Designing a minibinder against a phosphohistidine phosphatase

This site on a phosphohistidine phosphatase from the Bacteroidota/Chlorobiota group posed a problem of mixed chemistry. Arginines, lysines and histidines lay beside an aspartate, a tryptophan and several prolines, so a binder had to cover nonpolar surface while compensating polar groups for the water they lost.

Target sequence: MKQIYFIRHAKSDWSNPQLNDHERPLNKRGMKDAPLMAEIMQKSGISPDAIFSSTAKRAFTTAEIFFRYFPKAHLVAVPELYHANEITLQDFITYTDNKYNTIFIIAHNPGLNFFCSFYPEFSLPNIPTTGVIGIEADIDNWTDFNIKKSRIILEDYPKKHK

Starting binder, 79 residues: LRSKPGQILIVAAIDKNGNELGRAAVKDFTRAMILERLFDLYQDLTDEEKKNAELRVLSEGVSDEAKQVVQDFYREMFQ

The two are predicted to dock like this:
């Protein structure tokens, strides 16, 4: 069994529209929501082998916060996860090193929404910031990953806990 | 889709009484960046606001293609 937890990066600071998008930071809400969700996942017994993140400042800051709660995971900045679409996400999963059994992928909408929309049990109109979609795949090797061999096992987000 | 350098797209969510509920602004935008920002705006609206809101492009000089991205998002998420 393999597990993937998709995490949309935490809330961004939009107060300065002139910022380069890749360098846009988290806002105060995002700085609070990221540790909230990381702690909830840790206390539920979720334990990643690796944390893969978009290189965007908002995504990697989210990933660094999660790393504080999961310090045994390998934290990896992955340029192709920046605004990755659903096809890129699928390819990334299939090329993941088999030594990892549980992975976190911190990335962006719309790619995350579109990827998850292929699951019949996906119930959210939008994955909110710091939203978590857990997927369990009945596979031995990541190269065999297929949406049809997997199911959503978690839909969680900050508003559920406030 | 890619904007001219320095171009800013501004989109407002407007209720039936003409009140602005929120706005999205994004510079040097691609289709993915427009959509990411619009999903963030959508998240900030209440269920009641989503029911009653329209999206309006406020910035001048925006291409028909960029306007269509906003219109398609509205149709998909608000209709």
């Amino acid at each position: 069994m393999k597990q993937i937890y998709f995490i949309r990066h935490a809330k961004s600071d939009w107060s300065n529209p002139q910022l380069n998008d890749h360098e846009r930071p988290l806002n105060k809400r995002g700085m609070k929501d990221a540790p909230l969700m990381a702690e909830i996942m840790q206390k539920s017994g979720i334990s990643p082998d690796a944390i893969f993140s978009s290189t965007a400042k908002r995504a990697f800051t989210t990933a660094e916060i999660f790393f504080r709660y999961f310090p045994k995971a390998h934290l990896v900045a992955v340029p192709e996860l920046y605004h990755a679409n659903e096809i890129t996400l699928q390819d990334f999963i299939t090329y993941t090193d088999n030594k990892y059994n549980t992975i976190f992928i911190i990335a962006h909408n719309p790619g995350l929404n579109f990827f998850c929309s292929f699951y019949p049990e996906f119930s959210l109109p939008n994955i909110p910031t710091t939203g978590v979609i857990g997927i369990e795949a009945d596979i031995d090797n990541w190269t065999d990953f297929n949406i049809k061999k997997s199911r959503i096992i978690l839909e969680d987000y900050p508003k559920k806990h406030k | 889709l890619r904007s001219k350098p320095g171009q800013i797209l501004i989109v407002a969510a407007i209720d039936k009484n003409g009140n602005e509920l929120g706005r999205a602004a994004v510079k040097d935008f691609t289709r993915a960046m427009i959509l990411e920002r619009l999903f963030d705006l959508y998240q900030d609206l209440t269920d009641e606001e989503k029911k009653n809101a329209e999206l309006r492009v406020l910035s001048e000089g925006v291409s028909d293609e960029a306007k269509q991205v906003v219109q398609d998002f509205y149709r998909e998420m608000f209709q």

Both the structures and the binding outcomes drawn from them were computed, with nothing measured. The starting binder met the target mainly through its first helix. A script chose the changes, and each mutant was built on the current lead and compared with it.

1. I10E, in the binder's first strand, was predicted to stabilize the complex and was carried forward. Neither Ile10 nor Glu10 kept a consistent contact with the target, and binder Glu36 lost a hydrogen bond to target His83. The contacts did not explain the gain.

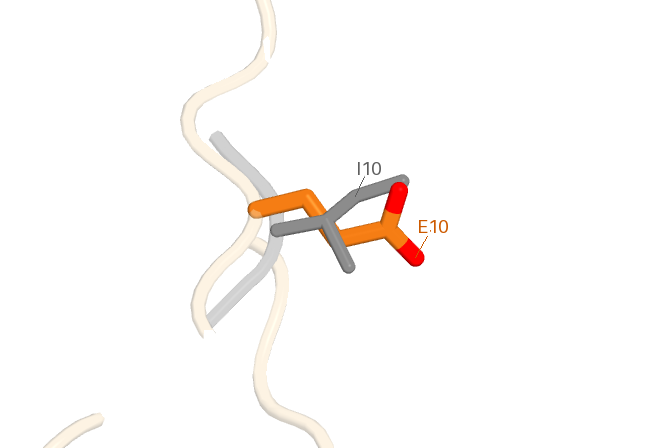
I10E, with the old side chain gray and the new one orange; target residues, blue in other close-ups, are too distant to appear. Dashes in these pictures mark polar contacts in a single prediction; the text counts only contacts that most of the models share.

2. With A25V+R37I+F39H+D40V, computed binding fell steeply, and the mutant could not be placed reliably on the target. In the current lead, strand residue Ala25 touched target Pro17, while helix residue Arg37 met target Trp14 and Phe39 covered target Pro110 and Asn126. Binder Asp40 paired with target Arg8 and Lys11. No single change could be blamed.

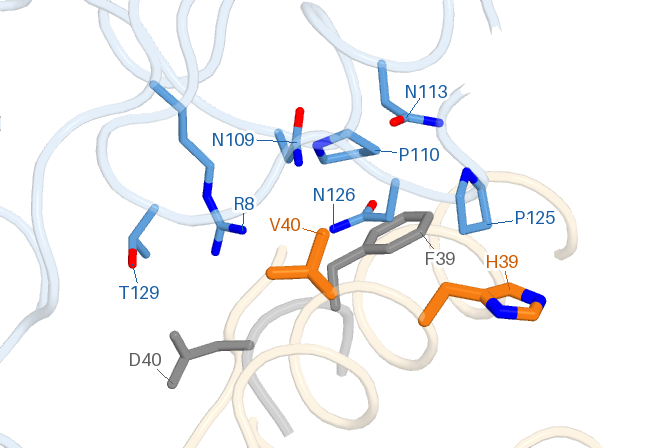
D40V and F39H, with target residues including Arg8, Pro110 and Asn126.

3. D44S was predicted to destabilize the complex severely, leaving its arrangement uncertain. Asp44, on the binder's first helix, had formed salt bridges with target Lys11 and Arg29. A short, neutral serine probably could not replace that attraction.

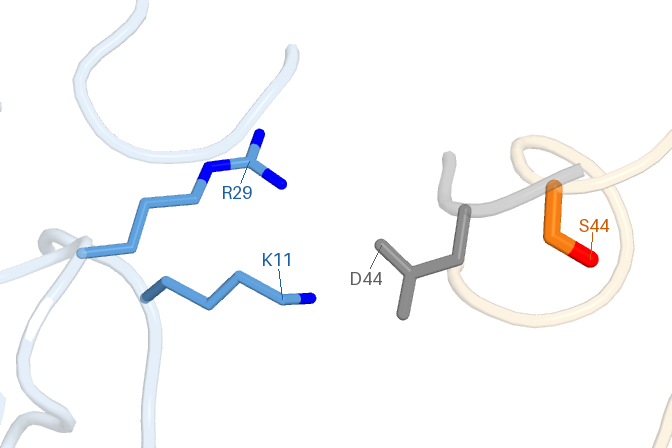
D44S beside target Lys11 and Arg29.

4. Computed binding dropped sharply with R37N in the first helix. Asparagine still lay against target Trp14, as arginine had, and binder Met33 and Glu36 even gained contacts with target Tyr82 and His83, respectively. Arginine's long, cationic side chain may suit an aromatic ring better, but the contacts alone did not account for the loss.

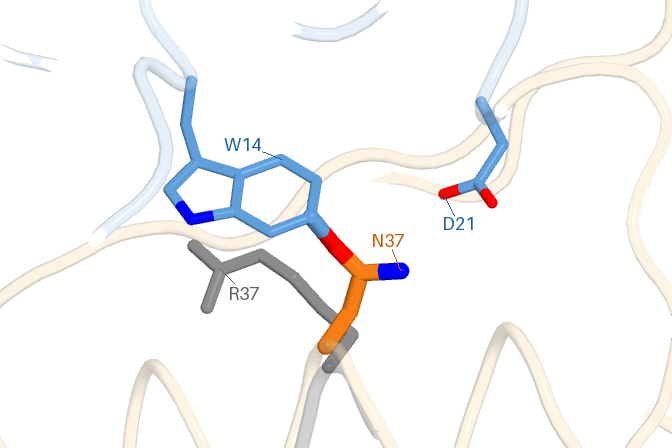
R37N with target Trp14 and Asp21.

5. D40L sent computed binding far down and left no dependable bound model. Binder Asp40 had made salt bridges to target Arg8 and Lys11 and a hydrogen bond to Trp14. Leucine has a similar branched shape but can make neither interaction, which suggested that the carboxylate mattered here.

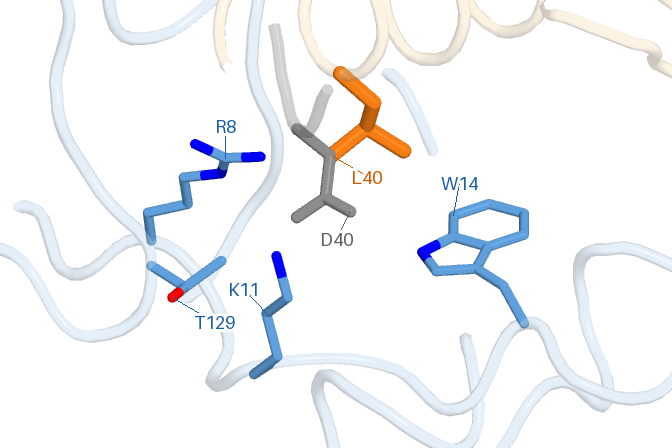
D40L among target Arg8, Lys11, Trp14 and Thr129.

6. A32I left computed binding about level and was not kept. Early in the first helix, Ala32 had touched target His83, and isoleucine reached Pro110 as well. Binder Glu36 exchanged its packing against His83 for a hydrogen bond. The added nonpolar contact brought no evident benefit.

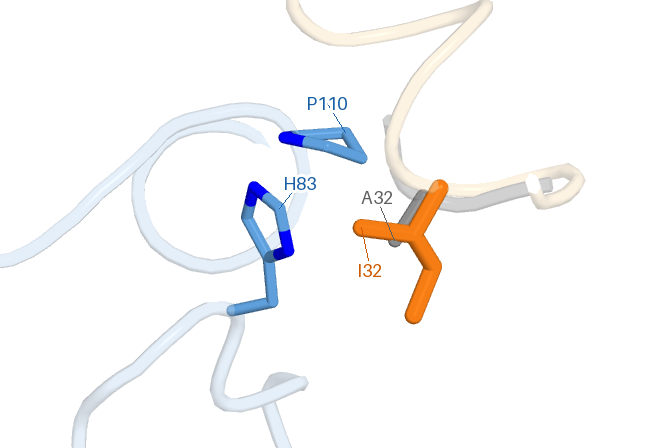
A32I near target His83 and Pro110.

7. Computed binding went up with E36D, and this mutant became the current lead. Binder Glu36 had hydrogen-bonded to target His9 and His108 and touched Asn109. Aspartate gave these up but added a salt bridge to target Arg8, retaining the one to Arg58 and the contact with His83. The shorter side chain may have placed its charge better between the arginines, although the negative target Asp21 remained close.

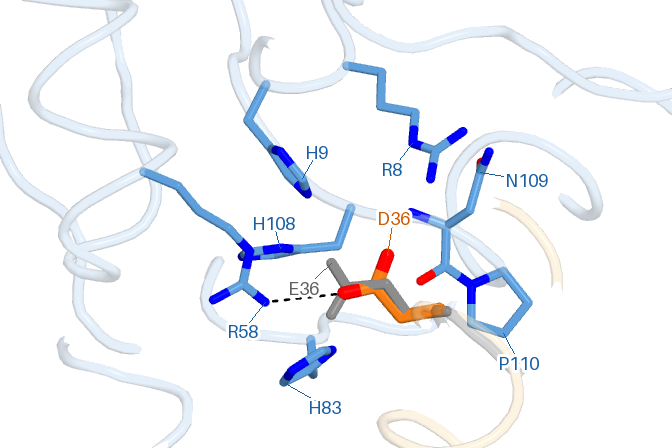
E36D with target residues including Arg8, His9, Arg58 and His108.

8. F29Y+Q43E+T46S+N52P was predicted to stabilize the complex, and all four changes were carried forward. Binder Glu43 preserved glutamine's packing against target Pro128 and Thr129 and its hydrogen bonds to Thr129, while adding salt bridges to Arg8 and Arg29. Binder Ser46 only grazed target Lys159, and binder Asp47 gained salt bridges to Arg29 and Lys159. Loop positions 29 and 52 had no lasting target contact before or after. The new charge pairs were a plausible cause, but no change was tested alone.

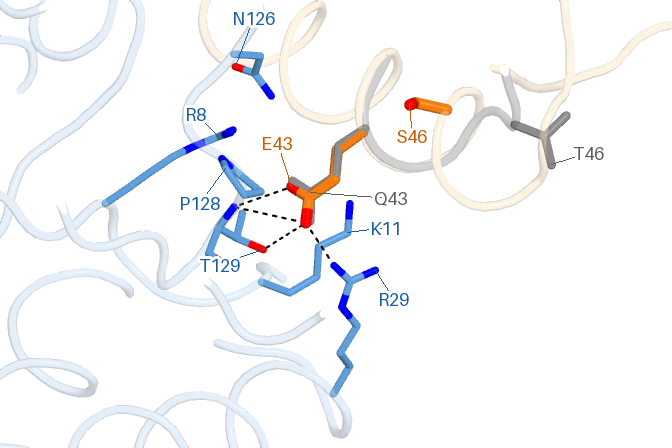
Q43E and T46S, with target residues including Arg8, Arg29, Pro128 and Thr129.

9. M33I made little difference to computed binding, so methionine stayed. Both side chains rested against target Asp21 and His83, suggesting that either nonpolar shape could serve at this helix position.

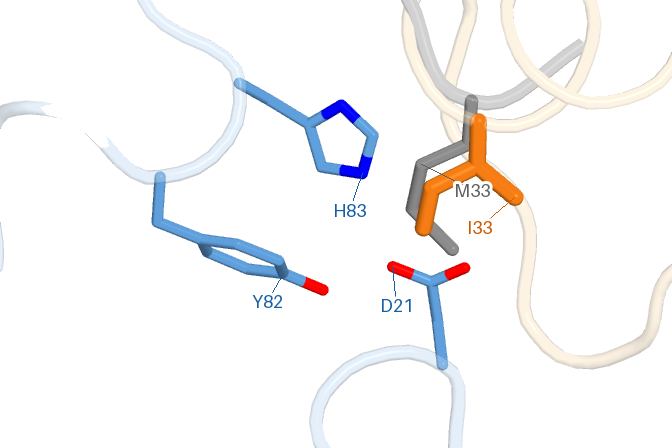
M33I beside target Asp21, Tyr82 and His83.

10. A large predicted destabilization followed E43K, and no trustworthy binding geometry emerged. Binder Glu43 had paired with target Arg8 and Arg29. Reversing its charge probably replaced those attractions with repulsion.

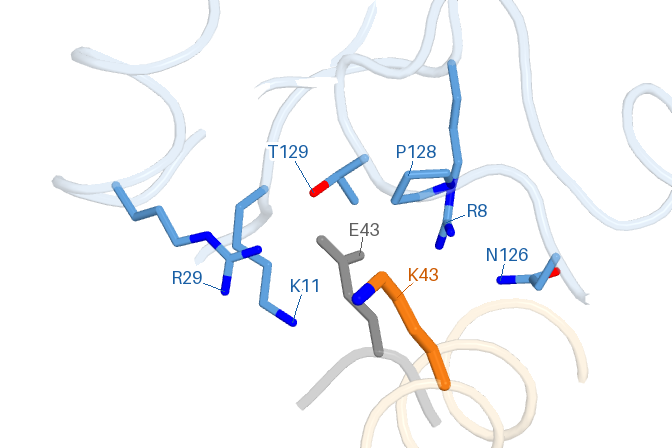
E43K with target residues including Arg8, Lys11 and Arg29.

11. D36Y lowered computed binding drastically, and the binder's position became uncertain. Binder Asp36 had lain against target His83 and formed a salt bridge with Arg58. Tyrosine removed the charge and may have been too bulky for this polar pocket.

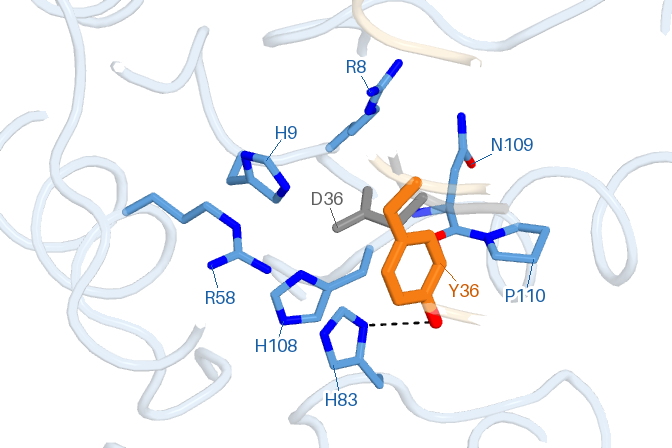
D36Y with target residues including Arg58, His83 and His108.

12. M33Q+D36F+D40E+Y42R was predicted to destabilize the complex greatly, with no reliable placement of the binder. It replaced four contact residues on the first helix: Met33 at target Asp21 and His83, Asp36 at target Arg58, Asp40 at target Lys11 and Trp14, and Tyr42 at target Asn126. A ring at position 36 echoed D36Y, but the individual effects could not be separated.

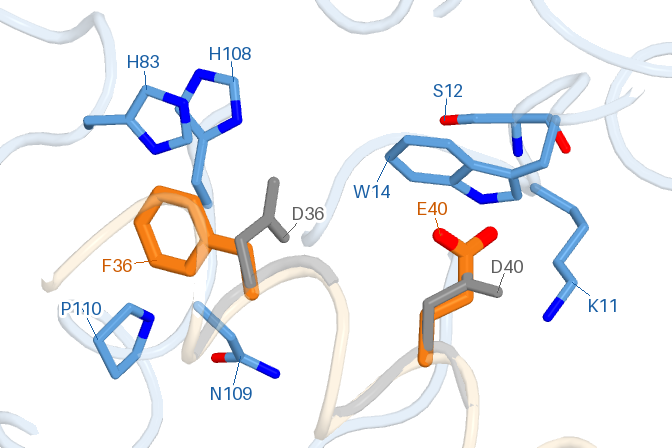
D40E and D36F, laid onto the earlier design's pose, near target Lys11, Trp14, His83 and His108.

13. With D36Q, computed binding went far down. Glutamine kept the contact with target His83 and added a hydrogen bond to the backbone of Asn109, but lost the salt bridge to Arg58. Since the similarly sized glutamate had served in earlier leads, the missing charge was a likelier main cause than length.

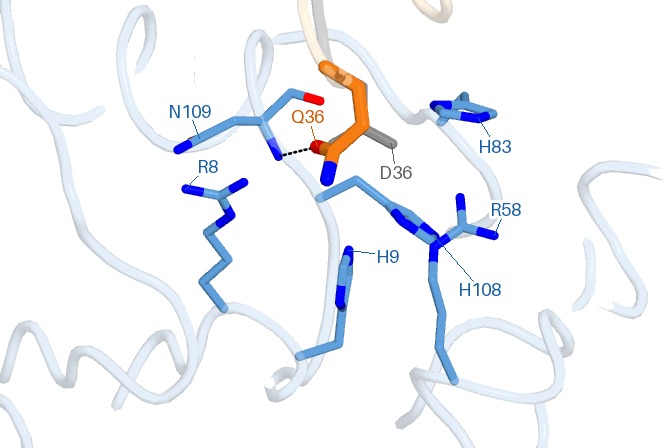
D36Q with target residues including Arg58, His83 and Asn109.

14. E43V strongly destabilized the modelled complex. Valine still touched target Pro128 but lost glutamate's salt bridges to Arg8 and Arg29 and its hydrogen bonds to Thr129. Binder Asp40 gained a salt bridge to target Arg8 while losing packing and a backbone hydrogen bond with Lys11. Nonpolar contact alone appeared insufficient at position 43.

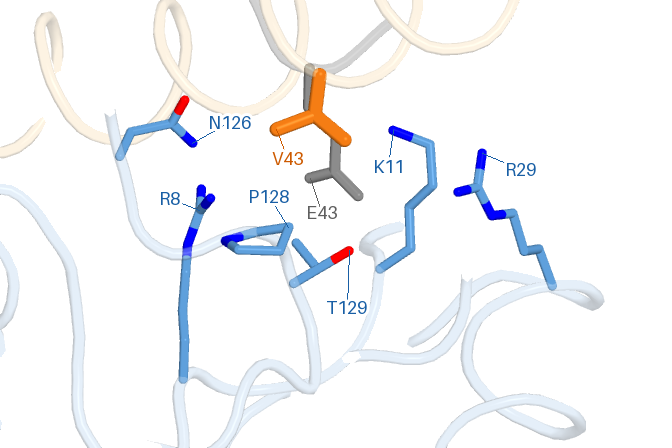
E43V with target residues including Arg8, Arg29, Pro128 and Thr129.

15. Computed binding held roughly steady with A32Y, which was not adopted. Tyrosine traded alanine's contact with target His83 for packing against Asn85, Pro110 and Phe114 and a hydrogen bond to Glu86. Meanwhile, binder Asp40 lost its backbone hydrogen bond with target Lys11. As with isoleucine, there seemed to be room for bulk but little net reward.

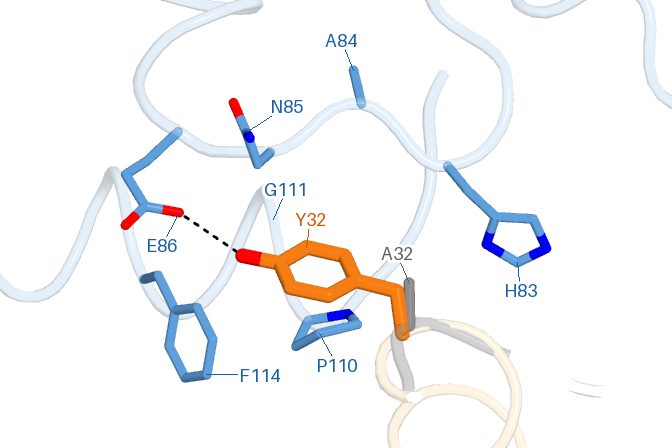
A32Y with target residues including Asn85, Glu86, Pro110 and Phe114.

16. Y42T brought a large fall in computed binding. Binder Tyr42 had leaned on target Asn126, whereas threonine made no persistent contact. Salt bridges along the helix also rearranged: binder Glu43 gained target Lys11, binder Asp44 switched from Lys11 to Arg29, and binder Asp47 lost both its partners. The ring may have helped seat this end of the helix.

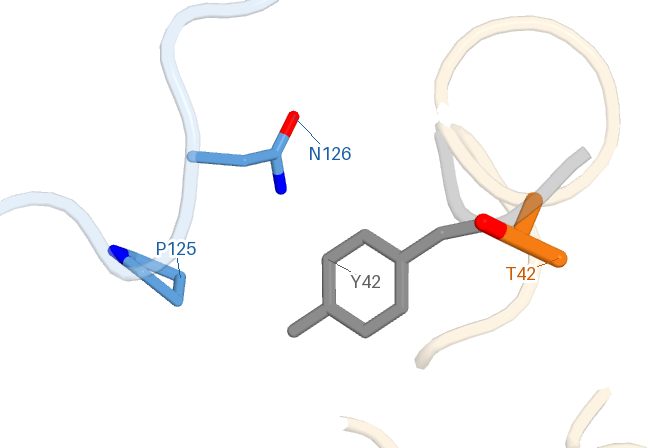
Y42T near target Pro125 and Asn126.

17. F39V was predicted to destabilize the complex substantially. From the first helix, Phe39 had spanned target Asn109, Pro110 and Asn126, but valine reached only Asn109. Binder Asp40 also lost some contacts with target Lys11, and Met77 on the second helix lost target Pro125. The smaller side chain probably left a gap that unsettled the surrounding interface.

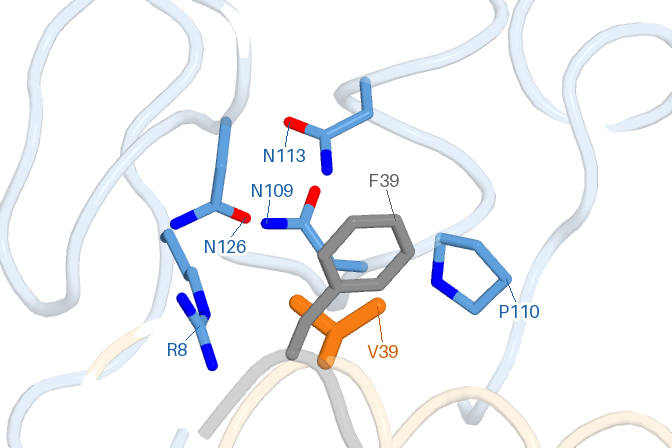
F39V with target residues including Asn109, Pro110 and Asn126.

The best design was mutant 8, carrying I10E+F29Y+E36D+Q43E+T46S+N52P. Its computed binding was far above that of the start, and its interface was predicted with confidence.

Final binder: LRSKPGQILEVAAIDKNGNELGRAAVKDYTRAMILDRLFDLYEDLSDEEKKPAELRVLSEGVSDEAKQVVQDFYREMFQ

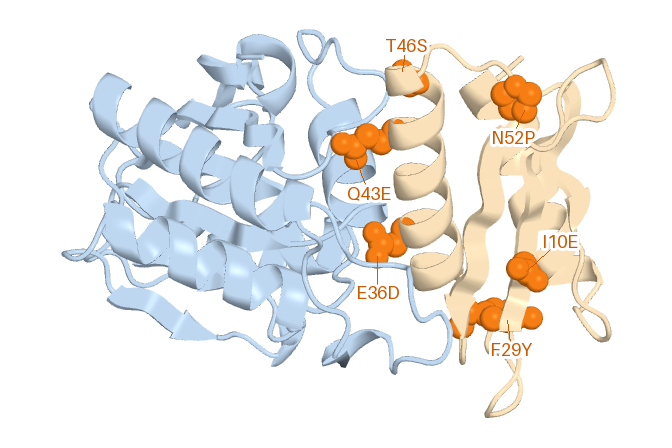
The final complex, with the target pale blue, the binder pale orange and side chains that differ from the start as orange spheres.

Overall, the predictions favored a helix presenting carboxylates to the target's basic residues: binder Asp36 to target Arg58, Asp40 and Asp44 to target Lys11, and Glu43 to target Arg8 and Arg29. Aspartate was preferred to glutamate at position 36. Binder Asp47 extended this network, though it was never varied.

Alongside the acids, the predictions favored large side chains, with binder Arg37 on target Trp14, Phe39 over target Pro110, and Tyr42 against target Asn126. Binder positions 32 and 33 tolerated the replacements tried without improving. For computed binding, the changes to avoid were neutral replacements like those tried at 36, 40 and 44, a positive or small nonpolar residue at 43, and smaller side chains at 37, 39 and 42.